# A nanobody interface on a bacterial GIY-YIG nuclease family protein

The surface covered by this nanobody is a patch of strands, helices and loops on a bacterial GIY-YIG nuclease family protein, whose sequence here may represent a single domain. All structures and binding changes are computed, and none is confirmed by measurement.

Target sequence: MARAFYVYILASETRELYVGITNNLARRLVQHRDGTDPYRYVFRHATTRLVHVETAGEARDAIQREKQLKGWTRRRKLALIEETNPAWDDLTVAWRIL

Starting nanobody: QVQLQESGGGLVQAGGSLTLSCAVSGLVSRLALVGWFRQAPGKEREFVAAINWIVGYTYYTDSVKGRFTISRDNAKNTVFLQMNSLKPEDTAVYYCAASLRYGGDGYTSPSYYDYWGQGTQVTVSS

Computed backbone of the complex, before any changes:
Amino acid sequence: MARAFYVYILASETRELYVGITNNLARRLVQHRDGTDPYRYVFRHATTRLVHVETAGEARDAIQREKQLKGWTRRRKLALIEETNPAWDDLTVAWRIL
Amino acid sequence: QVQLQESGGGLVQAGGSLTLSCAVSGLVSRLALVGWFRQAPGKEREFVAAINWIVGYTYYTDSVKGRFTISRDNAKNTVFLQMNSLKPEDTAVYYCAASLRYGGDGYTSPSYYDYWGQGTQVTVSS
Repeated sequence: MARAFYVYILASETRELYVGITNNLARRLVQHRDGTDPYRYVFRHATTRLVHVETAGEARDAIQREKQLKGWTRRRKLALIEETNPAWDDLTVAWRIL
Repeated sequence: QVQLQESGGGLVQAGGSLTLSCAVSGLVSRLALVGWFRQAPGKEREFVAAINWIVGYTYYTDSVKGRFTISRDNAKNTVFLQMNSLKPEDTAVYYCAASLRYGGDGYTSPSYYDYWGQGTQVTVSS
């Protein structure tokens, strides 16, 4: 896959959620953790655990999916996470992304 | 919503090599794991190998480490199992399997996987 785009969800310990998009998942996760994230929401709410990831081959598909997820209710986002990551593992650790 | 189709099985002599393919289609954007299980006659289906669909990390059962390699062709949504130094005890029906779940340690259990192929026979003669 020459280009990969990621739509992802971060969670705090109290399961506050942040939906993001990137073409470099490892770099973006470092930015979220170091407080250098241009989106200060993650820093203020400690939403640093990666709990869900989706891939797309095209930027427009990833952008459309990000918009869709951001428009979902909290309950609907939680259902998606529970379907794919019922243990609520931090995927950065489990998959050694960092 | 995910379809899997195995190919590449056959008869091979002990010490030989064989490559299995699994074509993955459907809702591939949400996949977490794709892997291989095998089932010999009279035995339970056992884990062989898996690849993390997102980041490419690989997992192997101990008996195949160093002999089998799992890989992915990102352009074609195809997973391969390269089997080298084959032994008669590798004889089995090999199944491709896929899961939307990540997290936990259950990836060696068949119940962790929601989608399955039809299987391809691998026979290793002595």

Numbering is sequential along each chain and follows no antibody scheme. Initially, CDR1 lies against target Glu54 and Thr55, CDR2 covers target Tyr6, Val53, Trp95 and Ile97, and CDR3 reaches target His52, Thr84 and Leu91. Every substitution is in the binder, and each mutant is compared with its parent, the best design up to that point.

## Position 102 and the surrounding loops

The first mutant has serine in place of Ile54, phenylalanine in place of Val55 and leucine in place of Tyr102. All three original residues touch target Trp95. Tyr102 also packs against target His52, Thr84 and Leu91, and hydrogen-bonds to His52 and the Val53 and Thr84 backbones. Relative to the parent, the combination is likely detrimental to binding. No reliable complex emerges, so the cause cannot be assigned.

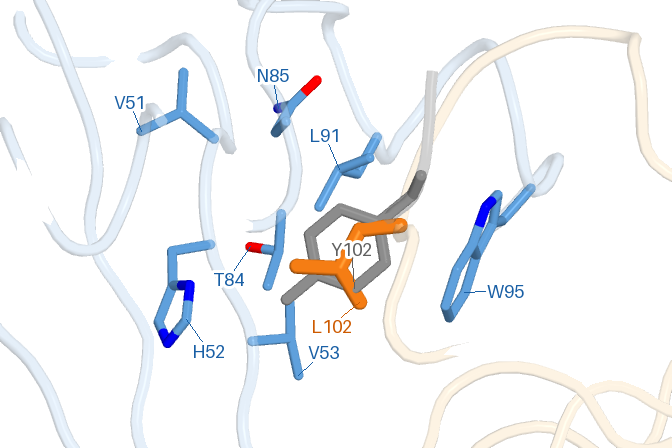
Leucine in place of Tyr102 near target His52, Thr84, Leu91 and Trp95, with the old side chain gray, the new one orange and target residues blue. In every panel, a dashed line is a polar contact in that particular model; the description keeps to bonds found in a majority of the models.

The next mutant carries arginine in place of Tyr102 and threonine in place of Arg30, which rests on target Glu54, pairs with Glu83 and lies near the like-charged Arg65. Per the model, binding moves downward. The placement is uncertain, and either losing the salt bridge or fitting a broad guanidinium group at 102 could be responsible.

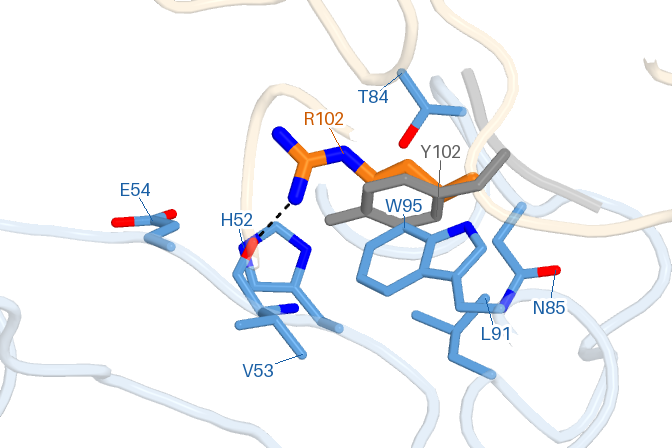
Arginine in place of Tyr102, with target His52, Thr84, Leu91 and Trp95.

Another mutant has histidine in place of Arg30, glutamate in place of Tyr102 and tyrosine in place of Ile54, which lies against target Tyr6, Val53, Thr55 and Trp95. Predicted affinity stands below the parent's, again without a dependable structure. Crowding at 54 and a carboxylate among nonpolar groups at 102 are both plausible costs.

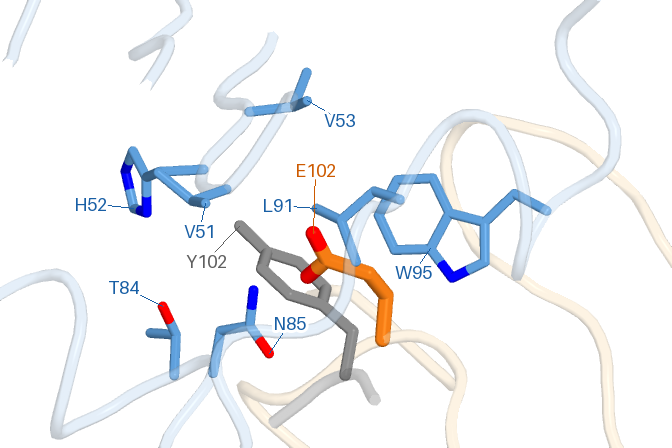
Glutamate in place of Tyr102, laid onto the parent's pose, with target His52, Thr84, Leu91 and Trp95.

Aspartate in place of Tyr102 is then combined with tyrosine in place of Ser29, whose backbone hydrogen-bonds to that of target Thr55. The pair is likely harmful to binding, and the model settles on no arrangement. A short acidic side chain may cover target Leu91 and Trp95 poorly, although Tyr29 could also contribute. The starting design remains the parent.

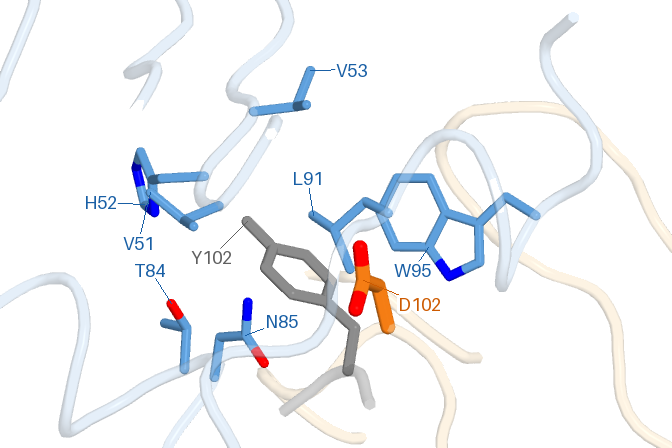
Aspartate in place of Tyr102, laid onto the parent's pose, with target Val53, Thr84, Leu91 and Trp95.

## The edges of CDR3 and CDR2

One mutant has only arginine in place of Leu100, which grazes target Glu83 and Thr84. Modelled binding moves neither up nor down. Arg100 forms a salt bridge with Glu83, while binder Arg101 loses its packing on Thr84. These effects may cancel, and the substitution is not kept.

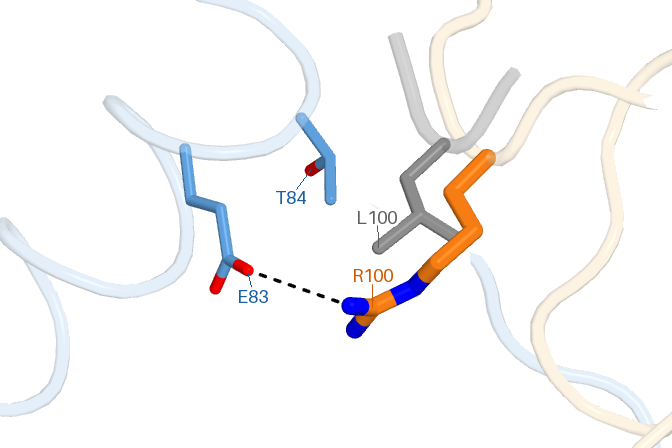
Arginine in place of Leu100, with target Glu83 and Thr84.

Asparagine in place of Tyr57 comes together with leucine in place of Gly104. Tyr57 brushes target Arg96, and the Gly104 backbone hydrogen-bonds to target Asp89. Predicted affinity stands above that of the parent, and both are carried forward. Asn57 and the backbone of binder Tyr102 gain hydrogen bonds to target Trp95, the former to its backbone. Leu104 lightly touches target Ala94, while the Asp89 bond and the packing of binder Arg101 are lost. Better anchoring around Trp95 may explain the gain, but neither substitution is tested alone.

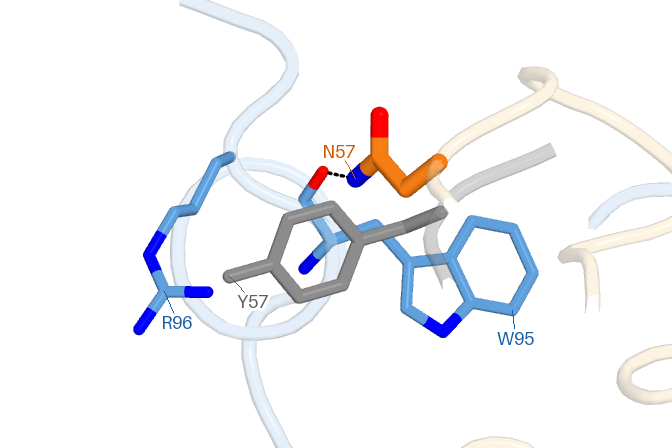
Asparagine in place of Tyr57, with target Trp95 and Arg96.

## CDR3 and CDR1 around target Glu83 and Thr84

The next mutant has leucine in place of Arg101, now only marginally touching target Thr84, and lysine in place of Tyr102, which packs against target His52, Thr84, Leu91 and Trp95. Relative to the parent, the pair is likely very detrimental to binding. No trustworthy complex is obtained, and this mutant alone cannot separate the two effects.

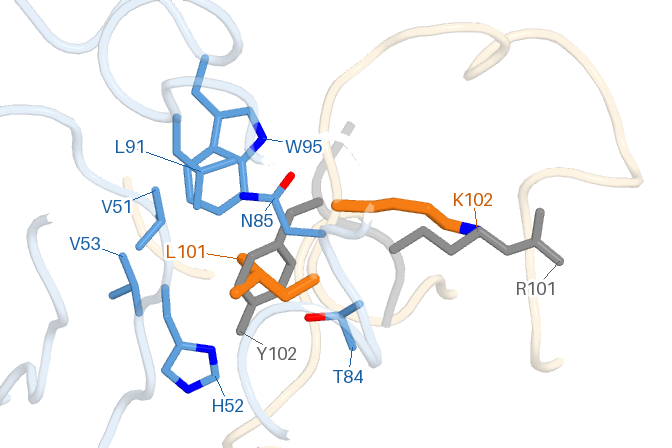
Lysine in place of Tyr102 and leucine in place of Arg101, with target Thr84, Asn85, Leu91 and Trp95.

Leucine in place of Arg30 is tested alone, where the arginine lies on target Glu54 and pairs with Glu83. Per the model, binding moves downward. Leu30 keeps the packing on Glu54 but cannot form the salt bridge, which probably matters in this parent.

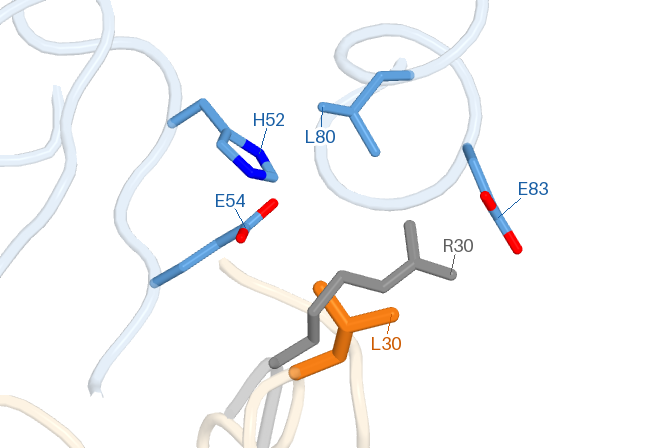
Leucine in place of Arg30, with target Glu54 and Glu83.

Lysine in place of Tyr102 now appears by itself, exchanging the ring that lies among target His52, Thr84, Leu91 and Trp95. Computed affinity stands above the parent's, and this mutant becomes the parent. Lys102 gives up the contacts with target His52 and Val53, but keeps both backbone hydrogen bonds and the packing on Thr84, Leu91 and Trp95. Its methylene chain apparently supplies enough nonpolar surface, although the contacts do not explain the gain. The comparison also implicates Leu101 in the earlier large loss, at least alongside Lys102.

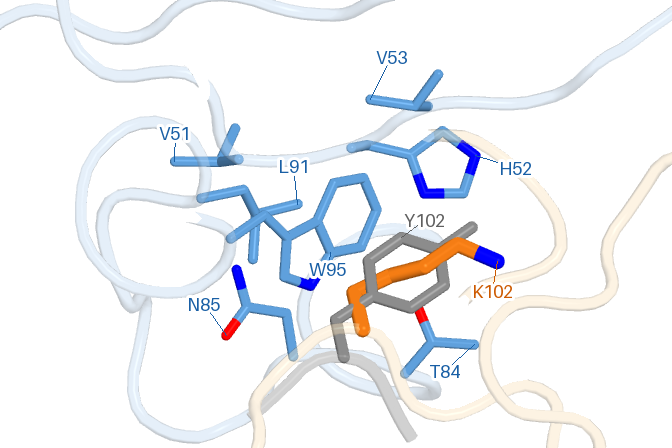
Lysine in place of Tyr102, with target His52, Val53, Thr84, Leu91 and Trp95.

## CDR2 and the base of CDR3

A further mutant has lysine in place of Tyr59, which makes no persistent contact with the target. The substitution is likely unfavorable for binding. Lys59 makes none either, and binder Lys102 gains packing on target Asn85. The contacts do not account for the loss, which may be indirect.

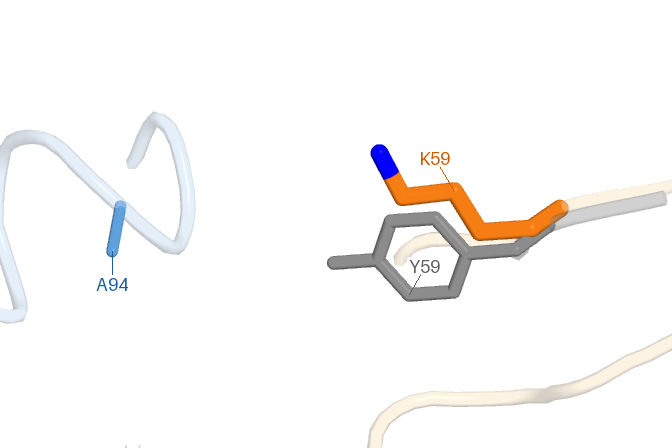
Lysine in place of Tyr59, with target Ala94.

Valine in place of the same Tyr59 is paired with proline in place of Leu100, which skims target Thr84. Modelled binding moves sharply downward. Pro100 packs on Thr84, binder Leu33, Asn57 and Val59 meet target Leu98, and binder Asn74 meets target Ala2. However, binder Asn52 and Val55 lose their packing on target Trp95 and Ile97, respectively. The binder appears to shift, and the added contacts evidently do not compensate.

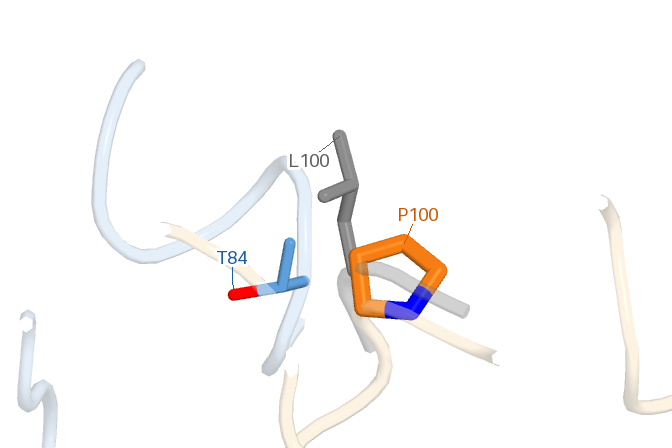
Proline in place of Leu100, with target Thr84.

Another mutant has asparagine in place of Val55, tyrosine in place of Asn57 and glutamate in place of Gly103. Val55 covers target Trp95 and Ile97, Asn57 bonds to the Trp95 backbone, and Gly103 just reaches target Thr84, Asn85, Asp89 and Leu91. Predicted affinity stands far below the parent's, with no credible placement. Lost nonpolar packing, a lost hydrogen bond and a new negative charge near Asp89 are all possible causes.

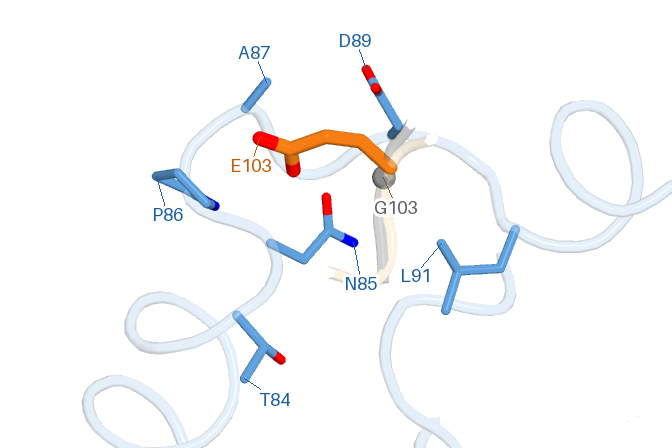
Glutamate in place of Gly103, with target Thr84, Asn85, Asp89 and Leu91.

Isoleucine in place of Asn52 alters only one residue, which packs against target Trp95. It is likely strongly detrimental to binding. Ile52 still packs on Trp95, so the contacts offer no explanation. A β-branched, nonpolar side chain may support the CDR2 conformation less well than a polar one.

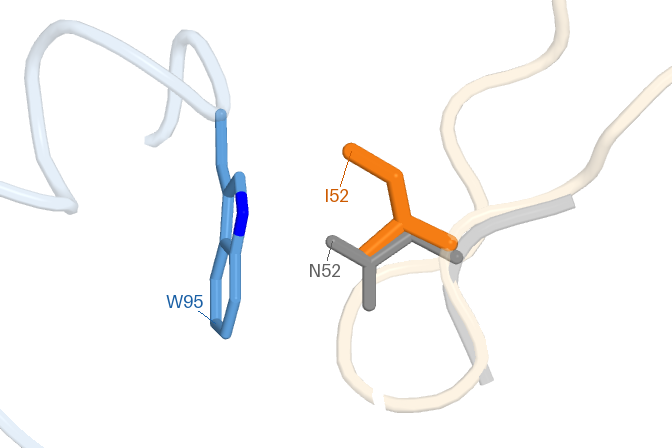
Isoleucine in place of Asn52, with target Trp95.

## The target strand from Val53 to Thr55

The next mutant has isoleucine in place of Val28, leucine in place of Arg30 and valine in place of Ile54. Val28 grazes target Thr55, and Ile54 touches target Tyr6, Val53, Thr55 and Trp95. In this parent, Arg30 pairs with target Glu54 instead of Glu83 and sits near target Arg65. Per the model, binding moves upward, and all three are carried forward.

Ile28 remains marginal, Leu30 packs on Glu54, Val54 loses only the Val53 contact, and binder Lys102 gains packing on target Asn85. Leu30 lowered predicted binding earlier, so context appears to matter. Relief of repulsion from Arg65 may help here, but no substitution can be credited individually.

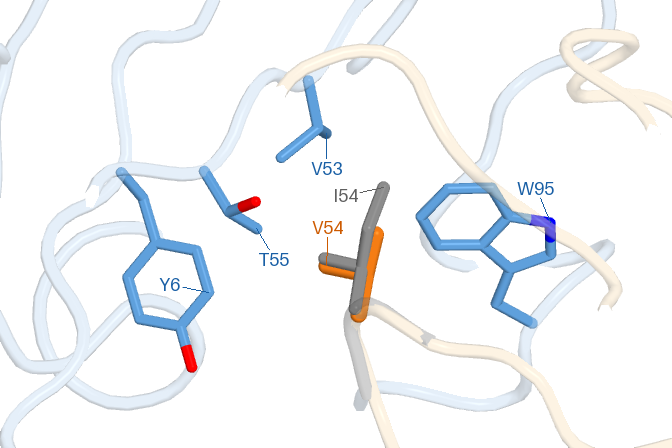
Valine in place of Ile54, with target Tyr6, Val53, Thr55 and Trp95.

Arginine in place of Leu30 is combined with phenylalanine in place of Val54 and threonine in place of Lys102. Leu30 rests on target Glu54, and Val54 on target Tyr6, Thr55 and Trp95. Lys102 spans target Thr84, Asn85, Leu91 and Trp95 and now also bonds to the target Val53 backbone. Computed affinity stands far below the parent's, and the binder has no well-defined position. Phenylalanine may be too bulky, or threonine too short.

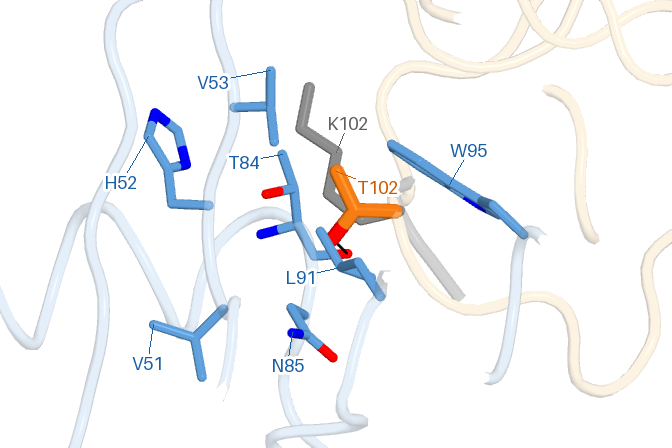
Threonine in place of Lys102, with target Val53, Thr84, Leu91 and Trp95.

## Around target Trp95

One mutant has histidine in place of Asn52, glutamine in place of Asn57 and tyrosine in place of Leu100. The asparagines engage the target's Trp95, by packing and by a bond to its backbone respectively, while Leu100 grazes target Thr84. The combination is likely neutral for binding and is not kept. Binder His52 adds a hydrogen bond to Trp95, Gln57 makes no lasting contact, Tyr100 stays peripheral, and binder Val54 leaves target Thr55. Gains and losses may balance.

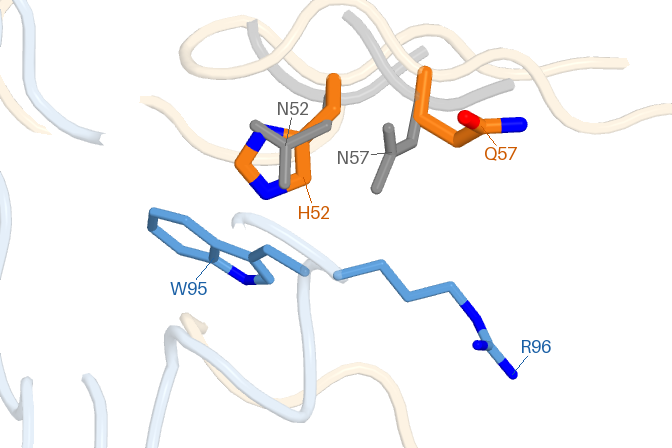
Histidine in place of Asn52 and glutamine in place of Asn57, with target Trp95 and Arg96.

Tyrosine in place of Leu104 changes a side chain that by now packs on target Trp95. Modelled binding moves downward. Tyr104 covers both target Ala94 and Trp95, but binder Lys102 loses its hydrogen bond to the target Val53 backbone. The larger ring may displace CDR3.

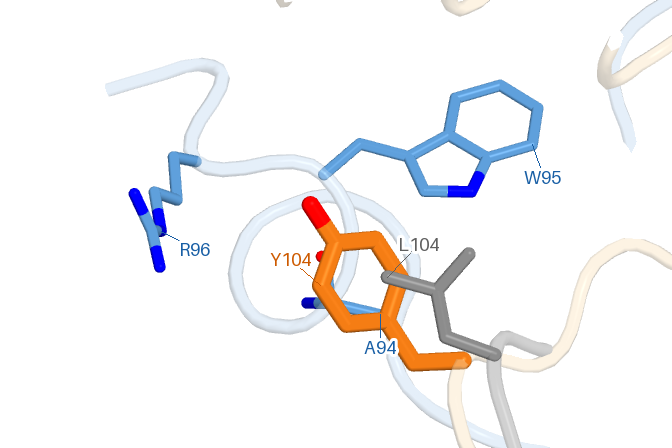
Tyrosine in place of Leu104, with target Ala94, Trp95 and Arg96.

## The interface as a whole

The best design differs from the start by Ile28, Leu30, Val54, Asn57, Lys102 and Leu104. It is predicted to bind far better, and its interface is modelled with confidence.

Final nanobody: QVQLQESGGGLVQAGGSLTLSCAVSGLISLLALVGWFRQAPGKEREFVAAINWVVGNTYYTDSVKGRFTISRDNAKNTVFLQMNSLKPEDTAVYYCAASLRKGLDGYTSPSYYDYWGQGTQVTVSS

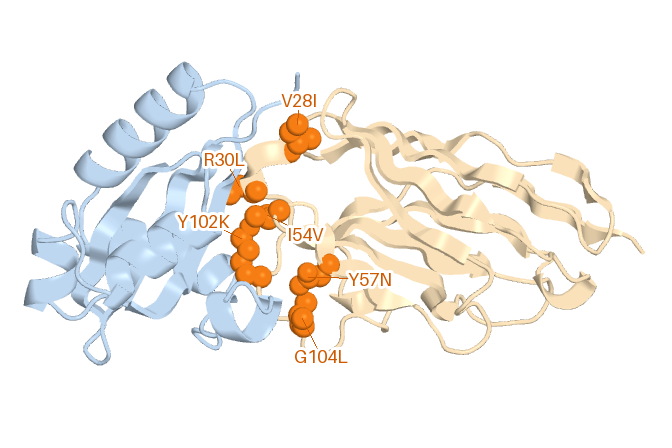
The final complex, with the target pale blue, the binder pale orange and the side chains that differ from the start as orange spheres.

The predictions favor a binder that surrounds target Trp95, using positions 52, 54, 55, 57, 102 and 104. At 102 they prefer lysine, which packs along target Thr84, Asn85, Leu91 and Trp95 and hydrogen-bonds through both its side chain and its backbone. They favor compact aliphatic residues at 54 and 55, a polar residue at 52, asparagine at 57 to reach the Trp95 backbone, and leucine over tyrosine at 104. Binder Ser29 holds the target Thr55 backbone, while the choice of leucine or arginine at 30 depends on context.

The predictions argue against isoleucine at 52, lysine at 59 and, alongside Lys102, leucine at 101. Aromatic residues at 54, acidic residues at 102 or 103, and proline at 100 are also suspect, though seen only in combinations. Extra peripheral contacts bring no predicted benefit when the packing and hydrogen bonds at the center are disturbed.